Interviewer: How does a binder grip a patch where greasy isoleucine, leucine and phenylalanine side chains lie among charged ones? That is the problem posed by this DUF968 domain-containing protein from Sphingomonadaceae. Our binder is a nanobody, numbered sequentially rather than by an antibody scheme.

The target: MRVDTRPRIRNAGRPAEKSAPAFLQWVRSRRCILEKTGACSGKVRACHVDYAGDKGMGTKVSDRHSFPACDGHHDEQHRIGWRTFEAKYRIICLDLAAQFWRAWPGRLAWERKHD

The starting nanobody: QVQLVESGGGLVQAGDSLRLSCAASGRTPWFHTMAWFRQAPGKEREFVAAILDIIEGAYYADSVRGRFTISKDNAKNTVNLRMNSLKSEDTAIYYCAASDRLSVRSVRDEKLYDYWGQGTQVTVSS

Predicted complex (target, then binder):
Amino acid sequence: MRVDTRPRIRNAGRPAEKSAPAFLQWVRSRRCILEKTGACSGKVRACHVDYAGDKGMGTKVSDRHSFPACDGHHDEQHRIGWRTFEAKYRIICLDLAAQFWRAWPGRLAWERKHD
Amino acid sequence: QVQLVESGGGLVQAGDSLRLSCAASGRTPWFHTMAWFRQAPGKEREFVAAILDIIEGAYYADSVRGRFTISKDNAKNTVNLRMNSLKSEDTAIYYCAASDRLSVRSVRDEKLYDYWGQGTQVTVSS
């Protein structure tokens, strides 16, 4: 007798429409957005913009809301918070993340796959 | 005191090309955003193009898209505007503008830019 097995459901720690690992890898290859203001240290990380609107329901922010920052500036953002960080450097991180998403070479393929 | 100086303006015929340049002098901050605006006689100053350095992104007004190309030379901290297929409606004073702020939402807004040149005249005759 053949046992009927349903297809395996992938672990959905972040829904498919919020997950873009290739984008995060590409973001890590960019320069820190604050490299010209000095004081960079460590490696460039993909930093999620935690105040993006899709996080407020107890779910993780989409990967598309990510920008490159070195360890030093990443740690600083967590230490001083978003409002102080953005005021200090005169930046809007959500807008920058959106522009990195638009600049990502894999974006159109990703969007076709997640239509 | 930071000064932006435009060059390359002049009188040309419709269909010609021109290249404008903008150089900064003095001790300047790093300009994350540089842009061109223009003002035709009797009109409001309008956005033409901008370049946002860290993203390597260029932004254009619809009226110039495909004809104008903005580029930045980071070694010289200069911005250039190559203008192809010029039309009489491109006649204006062209202004270079710069900001040390990183904001793409405001790139078309004059209020982003704290540094301005005096302008260079471009006149396109038919």

Designer: All structures and binding effects here are predictions, not experimental findings. Each variant is compared with the parent, the best design so far.

Interviewer: Start with Ile55→Val/Gly57→Asn in CDR2. Ile55 rests against the target's Gln99 and Phe100, while Gly57 makes no lasting contact. Is this likely to strengthen binding?

Designer: Yes, likely, and it becomes the parent. Val55 keeps the same partners, and Asn57 brushes the target's Gln99. A compact side chain and a new polar group may suit this helix, but their contributions cannot be separated.

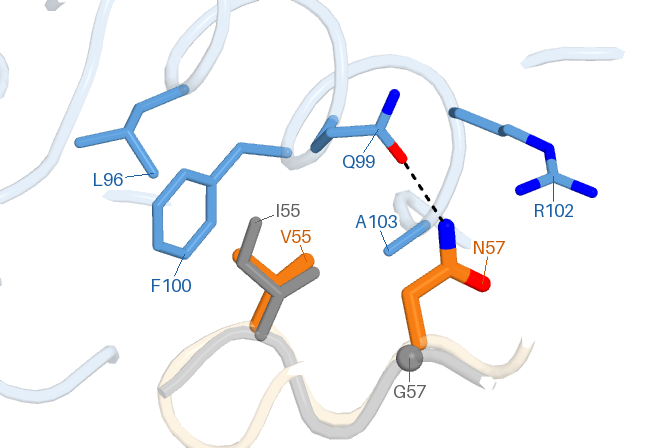
Ile55→Val/Gly57→Asn near the target's Gln99 and Phe100, with old side chains gray, new ones orange and target residues blue. Here and below, any dashes link polar atoms that lie close in one sampled model; the text counts only contacts that most of the models share.

Interviewer: His32 in CDR1 grazes the target's Lys36. Say what His32→Trp does to the interaction.

Designer: It is predicted to loosen it. No reliable binding arrangement emerges, so excess bulk is only a guess at the cause.

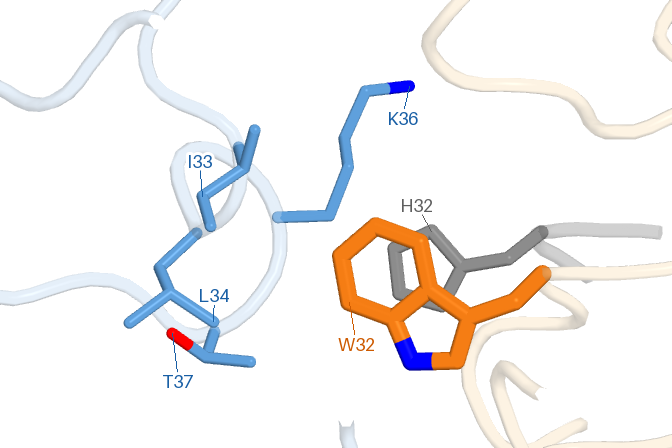
His32→Trp beside the target's Ile33, Leu34 and Lys36.

Interviewer: Glu56 skims the target's Arg31. Tyr59 hydrogen-bonds to its Gln99 and lies against its Arg102, and Arg105 in CDR3 forms a salt bridge with its Asp95. Does Glu56→Pro/Tyr59→Arg/Arg105→Lys gain or lose affinity?

Designer: It loses predicted affinity, and its placement is uncertain. Proline could constrain the loop, or Arg59 could repel the target's Arg102, but neither is tested alone.

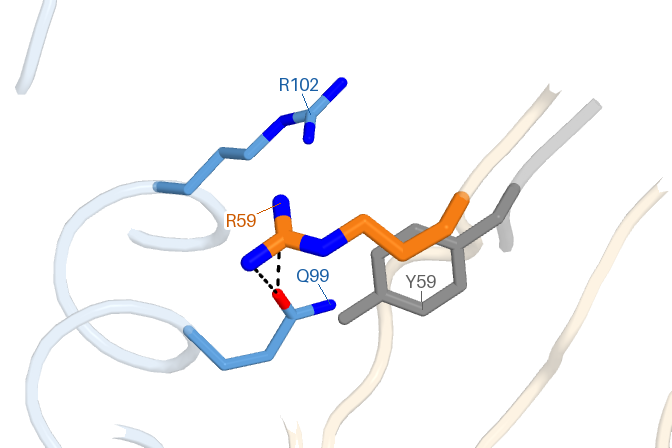
Tyr59→Arg with the target's Gln99 and Arg102.

Interviewer: Ile54 contacts the target's Arg31 and Ile33, Arg101 its Arg90, and Leu102 its Ile91 and Leu96. Would you expect Ile54→Val/Arg101→Leu/Leu102→Gln to loosen the hold?

Designer: Yes, the modelled hold loosens, with no dependable docking. Putting polar glutamine against hydrophobic residues is one possible cost among the three changes.

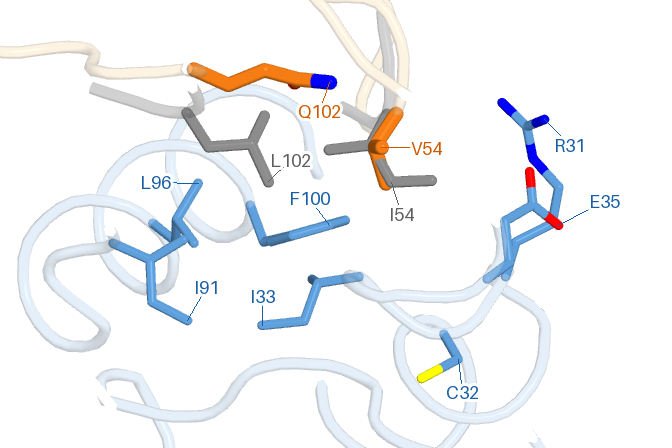
Leu102→Gln and Ile54→Val, overlaid on the parent's pose, near the target's Ile33, Ile91 and Leu96.

Interviewer: Would Leu102→Val alone, at that same Ile91 and Leu96 patch, hurt how the binder sticks?

Designer: Yes, it's predicted to hurt. The complex is poorly defined, but valine is hydrophobic too, so I infer that reach matters as well as greasiness.

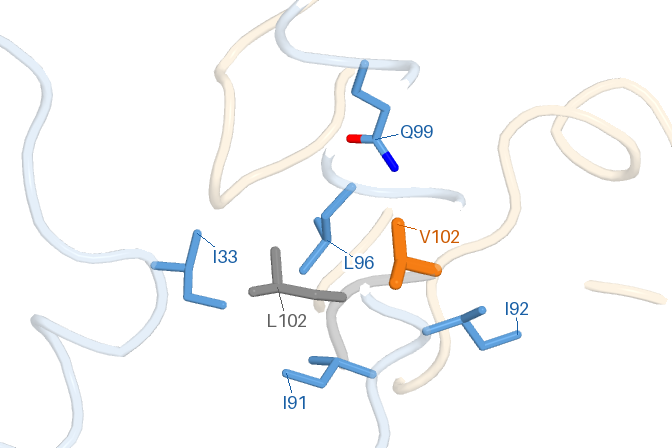
Leu102→Val facing the target's Ile91 and Leu96.

Interviewer: Val55 sits against the target's Gln99 and Phe100. Describe the change in predicted affinity from Val55→Trp.

Designer: It falls, and the nanobody finds no convincing position. The large indole ring may not fit against the helix.

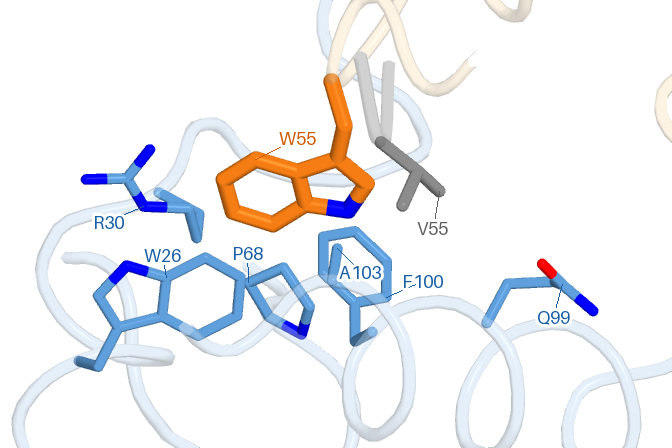
Val55→Trp, overlaid on the parent's pose, near the target's Gln99, Phe100 and Ala103.

Interviewer: Ala58 in CDR2 has no regular partner on the target. Is Ala58→Phe likely to strengthen binding?

Designer: No, probably neutral, so the parent stays. The ring finds no partner either. The binder's Leu102 loses touch with the target's Leu96, apparently at little cost.

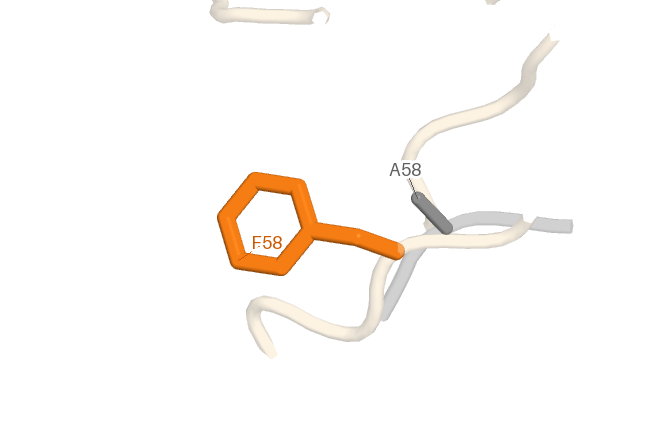
Ala58→Phe, with no target residue close enough to draw.

Interviewer: Say what Val55→Gly/Tyr59→Arg does. Val55 meets the target's Gln99 and Phe100, and Tyr59 its Gln99 and Arg102.

Designer: It loosens the predicted interaction greatly, leaving no trustworthy pose. Glycine removes a hydrophobic side chain and arginine brings positive charge toward the target's Arg102. Either could be responsible.

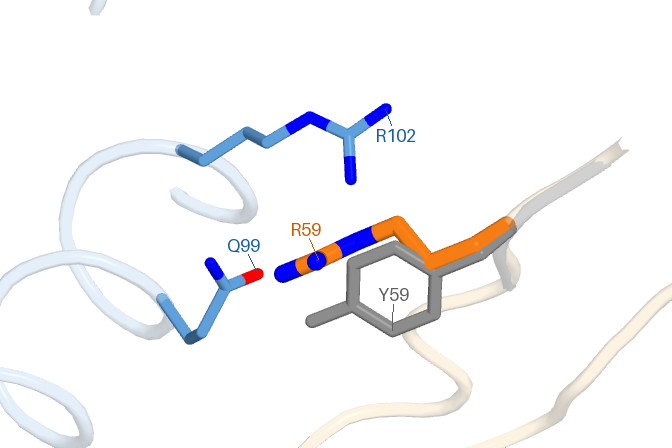
Tyr59→Arg, overlaid on the parent's pose, beside the target's Gln99 and Arg102.

Interviewer: Arg105 pairs with the target's Asp95. Explain whether Arg105→Tyr gains or loses affinity.

Designer: Neither; predicted affinity is about the same, and the parent stays. Tyr105 makes no steady contact, and the binder's Asp53 comes near the target's similarly charged Glu35. The salt bridge seems dispensable, perhaps because water competes for those charges.

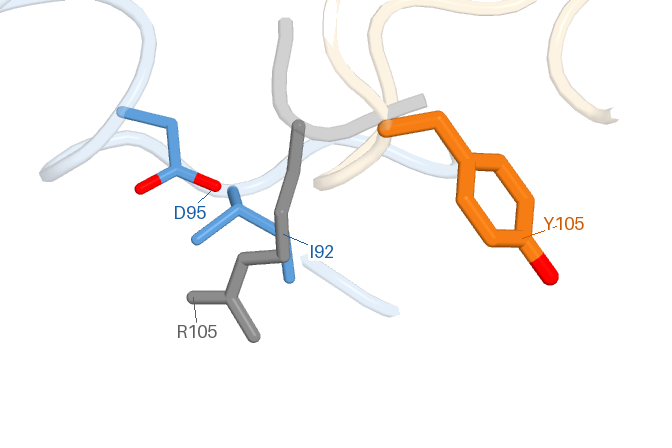
Arg105→Tyr near the target's Ile92 and Asp95.

Interviewer: Asp100 in CDR3 only just reaches the target's Arg90. Would you expect Asp100→Tyr to loosen the hold?

Designer: Yes, it is expected to loosen, and the docking becomes uncertain. Even with little direct contact, a negative charge may be useful near that arginine.

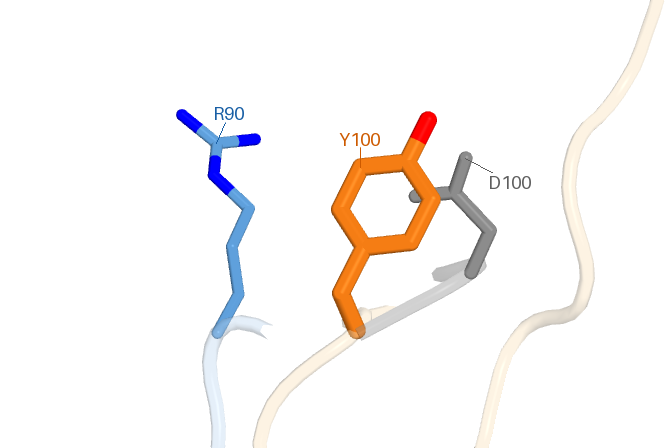
Asp100→Tyr beside the target's Arg90.

Interviewer: Would Leu102→Phe hurt? The leucine lies on the target's Ile91 and Leu96.

Designer: No, it should help, and this is the new parent. The nanobody shifts. Phe102 contacts the target's Ile91, Asp95 and Leu96, and its backbone hydrogen-bonds to that of Arg90. The binder's Trp30 reaches the target's Leu34, while His32 bonds to the target's Tyr89 backbone and touches Arg90. The Arg105 salt bridge disappears. A broad ring plausibly fills this patch better than leucine, valine or glutamine.

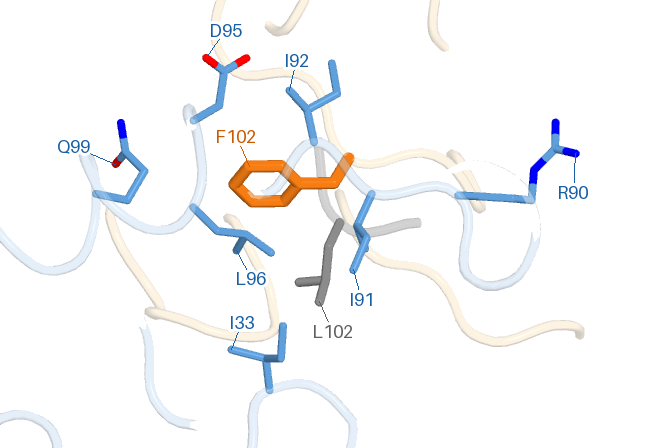
Leu102→Phe among the target's Arg90, Ile91, Asp95 and Leu96.

Interviewer: His32 now meets the target's Tyr89, Arg90 and Ile91. Arg101 lies against its Arg90 despite their like charges, and Val104 touches its Gln99. Describe the change in predicted affinity from His32→Trp/Arg101→Thr/Val104→Leu.

Designer: It falls. Yet Trp32 keeps the Tyr89 backbone bond and contacts the target's Ile33, Ile91 and Leu96. Thr101 hydrogen-bonds to its Arg90, and Leu104 meets its Asp95. These contacts do not explain the loss, though tryptophan at 32 also fares poorly alone.

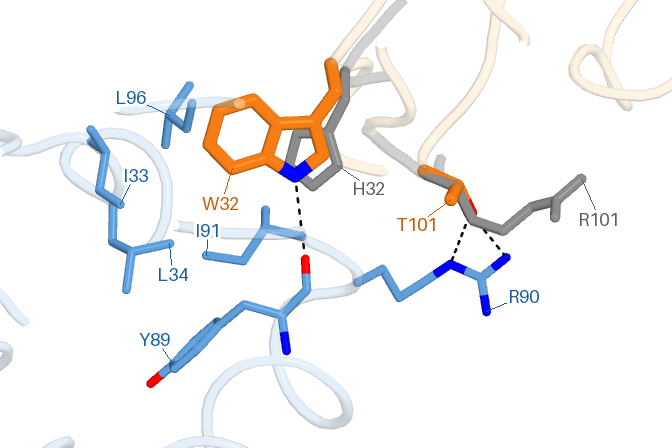
His32→Trp and Arg101→Thr near the target's Ile33, Tyr89, Arg90 and Ile91.

Interviewer: Leu52 in CDR2 leans on the target's Gln99. Is Leu52→Val likely to strengthen binding?

Designer: No, it probably weakens it a great deal. Val52 loses that contact, and the binder's Tyr59 loses its hydrogen bond to the same glutamine. In this parent, the longer side chain may support the arrangement around it.

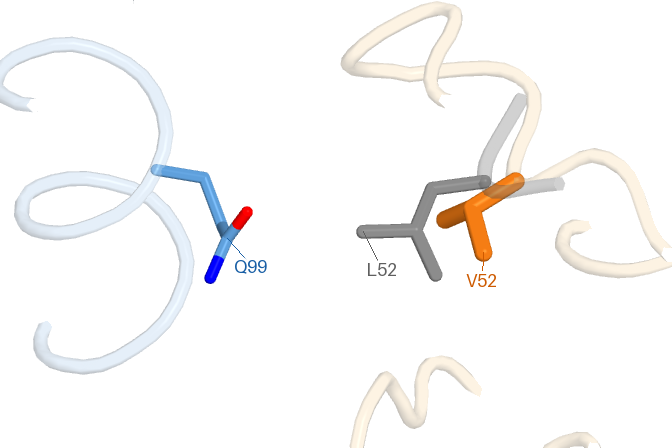
Leu52→Val with the target's Gln99.

Interviewer: Say what Leu52→Val/Asp53→Leu/Val104→Leu does. Leu52 and Val104 both touch the target's Gln99, and Asp53 forms a salt bridge with its Lys36.

Designer: It tightens the predicted interaction, and all three changes carry forward. Here Val52 does reach the target's Gln99. Leu53 has no stable partner, while Leu104 rests on the target's Asp95 and hydrogen-bonds to it through the backbone. The binder's Val55 gains the target's Ala103, and Asn57 and the Ala58 backbone engage its Arg102. His32 loses the target's Arg90, and Phe102 its Ile91. CDR2 may settle differently against the helix, making valine acceptable, but no single change can take the credit.

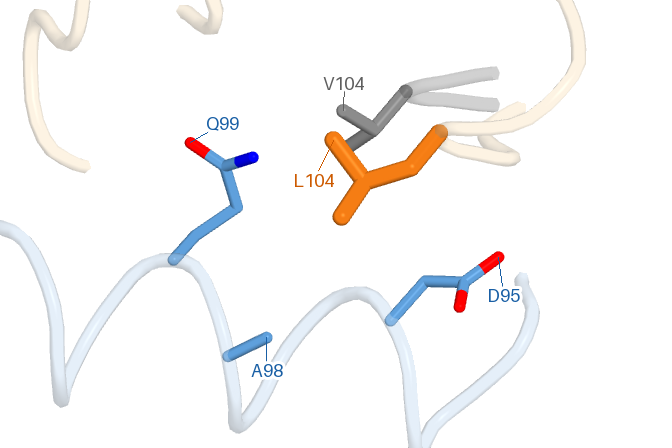
Val104→Leu beside the target's Asp95, Ala98 and Gln99.

Interviewer: Trp30 in CDR1 covers the target's Lys36 and Thr37, and Ala58 has that backbone bond to its Arg102. Does Trp30→Phe/Ala58→Phe gain or lose affinity?

Designer: It loses predicted affinity. Phe30 touches the target's Leu34 and Lys36 but not Thr37. Phe58 keeps the backbone bond, while Tyr59 no longer rests on the target's Gln99. The smaller ring at 30 is a suspect, but Ala58→Phe is neutral only in an earlier parent and could matter here.

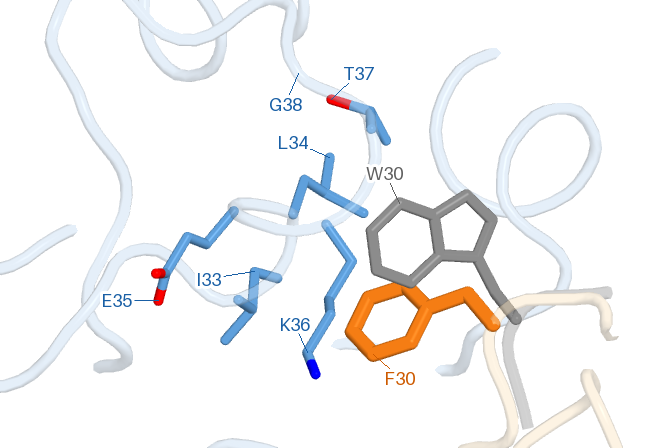
Trp30→Phe near the target's Leu34, Lys36 and Thr37.

Interviewer: In this parent, Asp100 forms a salt bridge with the target's Arg90. Would you expect Asp100→Trp to loosen the hold?

Designer: Yes, the modelled hold loosens sharply. Trp100 lies against that arginine but cannot pair with its charge. The Ala58 bond to the target's Arg102 and the Tyr59 packing against its Gln99 also go, suggesting a wider disturbance.

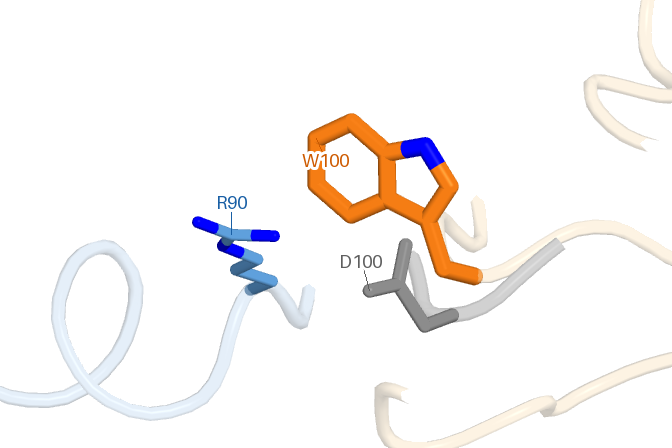
Asp100→Trp beside the target's Arg90.

Interviewer: Would Asp100→Asn, at the same salt bridge, hurt?

Designer: Yes, it's predicted to hurt. Asn100 hardly reaches the target's Arg90. Asparagine is nearly the same size as aspartate but neutral, which points to charge as what matters. The tyrosine and tryptophan results agree.

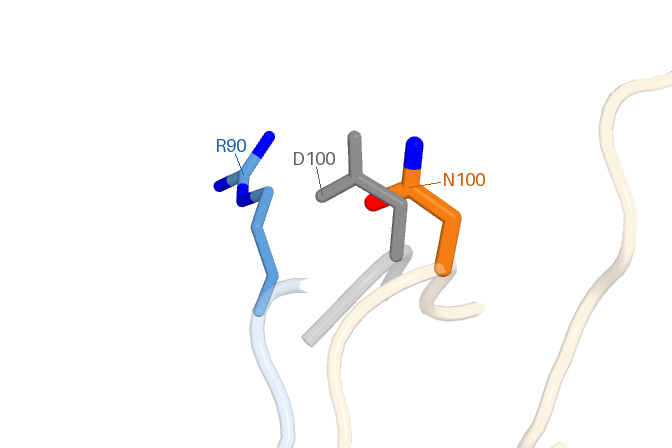
Asp100→Asn with the target's Arg90.

Interviewer: His32 currently rests on the target's Ile91. Describe the change in predicted affinity from His32→Tyr.

Designer: It rises, and the change is kept. Tyr32 holds that contact and hydrogen-bonds to the target's Tyr89 backbone, while the binder's Phe102 regains Ile91. Tryptophan can make that bond too, so tyrosine's advantage may lie in offering it from a slimmer ring.

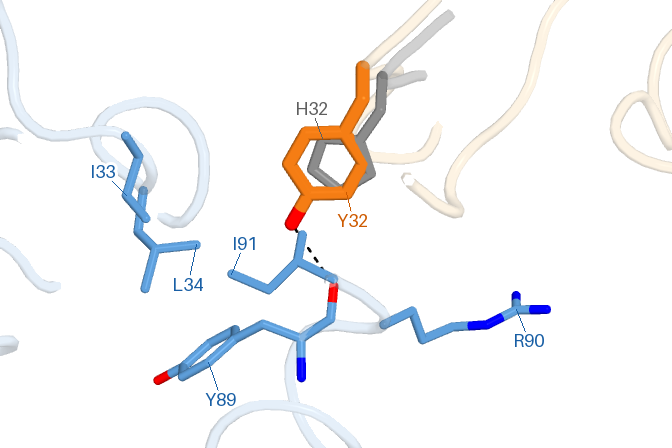
His32→Tyr near the target's Tyr89, Arg90 and Ile91.

Interviewer: Which design comes out best overall?

Designer: That last variant, whose predicted binding is far better than the starting nanobody's, with a confidently modelled interface. It carries His32→Tyr/Leu52→Val/Asp53→Leu/Ile55→Val/Gly57→Asn/Leu102→Phe/Val104→Leu.

Its sequence: QVQLVESGGGLVQAGDSLRLSCAASGRTPWFYTMAWFRQAPGKEREFVAAIVLIVENAYYADSVRGRFTISKDNAKNTVNLRMNSLKSEDTAIYYCAASDRFSLRSVRDEKLYDYWGQGTQVTVSS

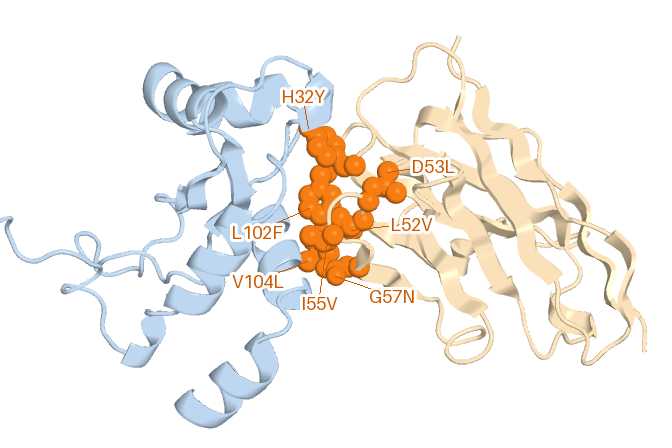
The final complex, with the target pale blue, the binder pale orange and side chains that differ from the start as orange spheres.

Interviewer: So what does this target want from a binder?

Designer: The predictions favor phenylalanine at binder position 102, covering the target's Ile91 and Leu96 while its backbone pairs with Arg90 and Ile92. They favor tyrosine at 32, bonding to the target's Tyr89 backbone, and aspartate at 100, answering its Arg90. The binder's Trp30 spans the target's Leu34 through Thr37.

In CDR2, the favored design sets modest hydrophobic side chains at 54 and 55 against the target's Phe100, with Asn57 and Tyr59 hydrogen-bonding to its Gln99. Valine at 52 is favored only in company with leucines at 53 and 104.

The predictions argue against tryptophan at 32 or 55, a shorter side chain at 102, and losing the charge at 100. Polar glutamine at 102 and arginine at 59 are doubtful, though seen only in combinations. Salt bridges need judging individually: those from binder positions 53 and 105 appear expendable, while the one from Asp100 appears worth keeping.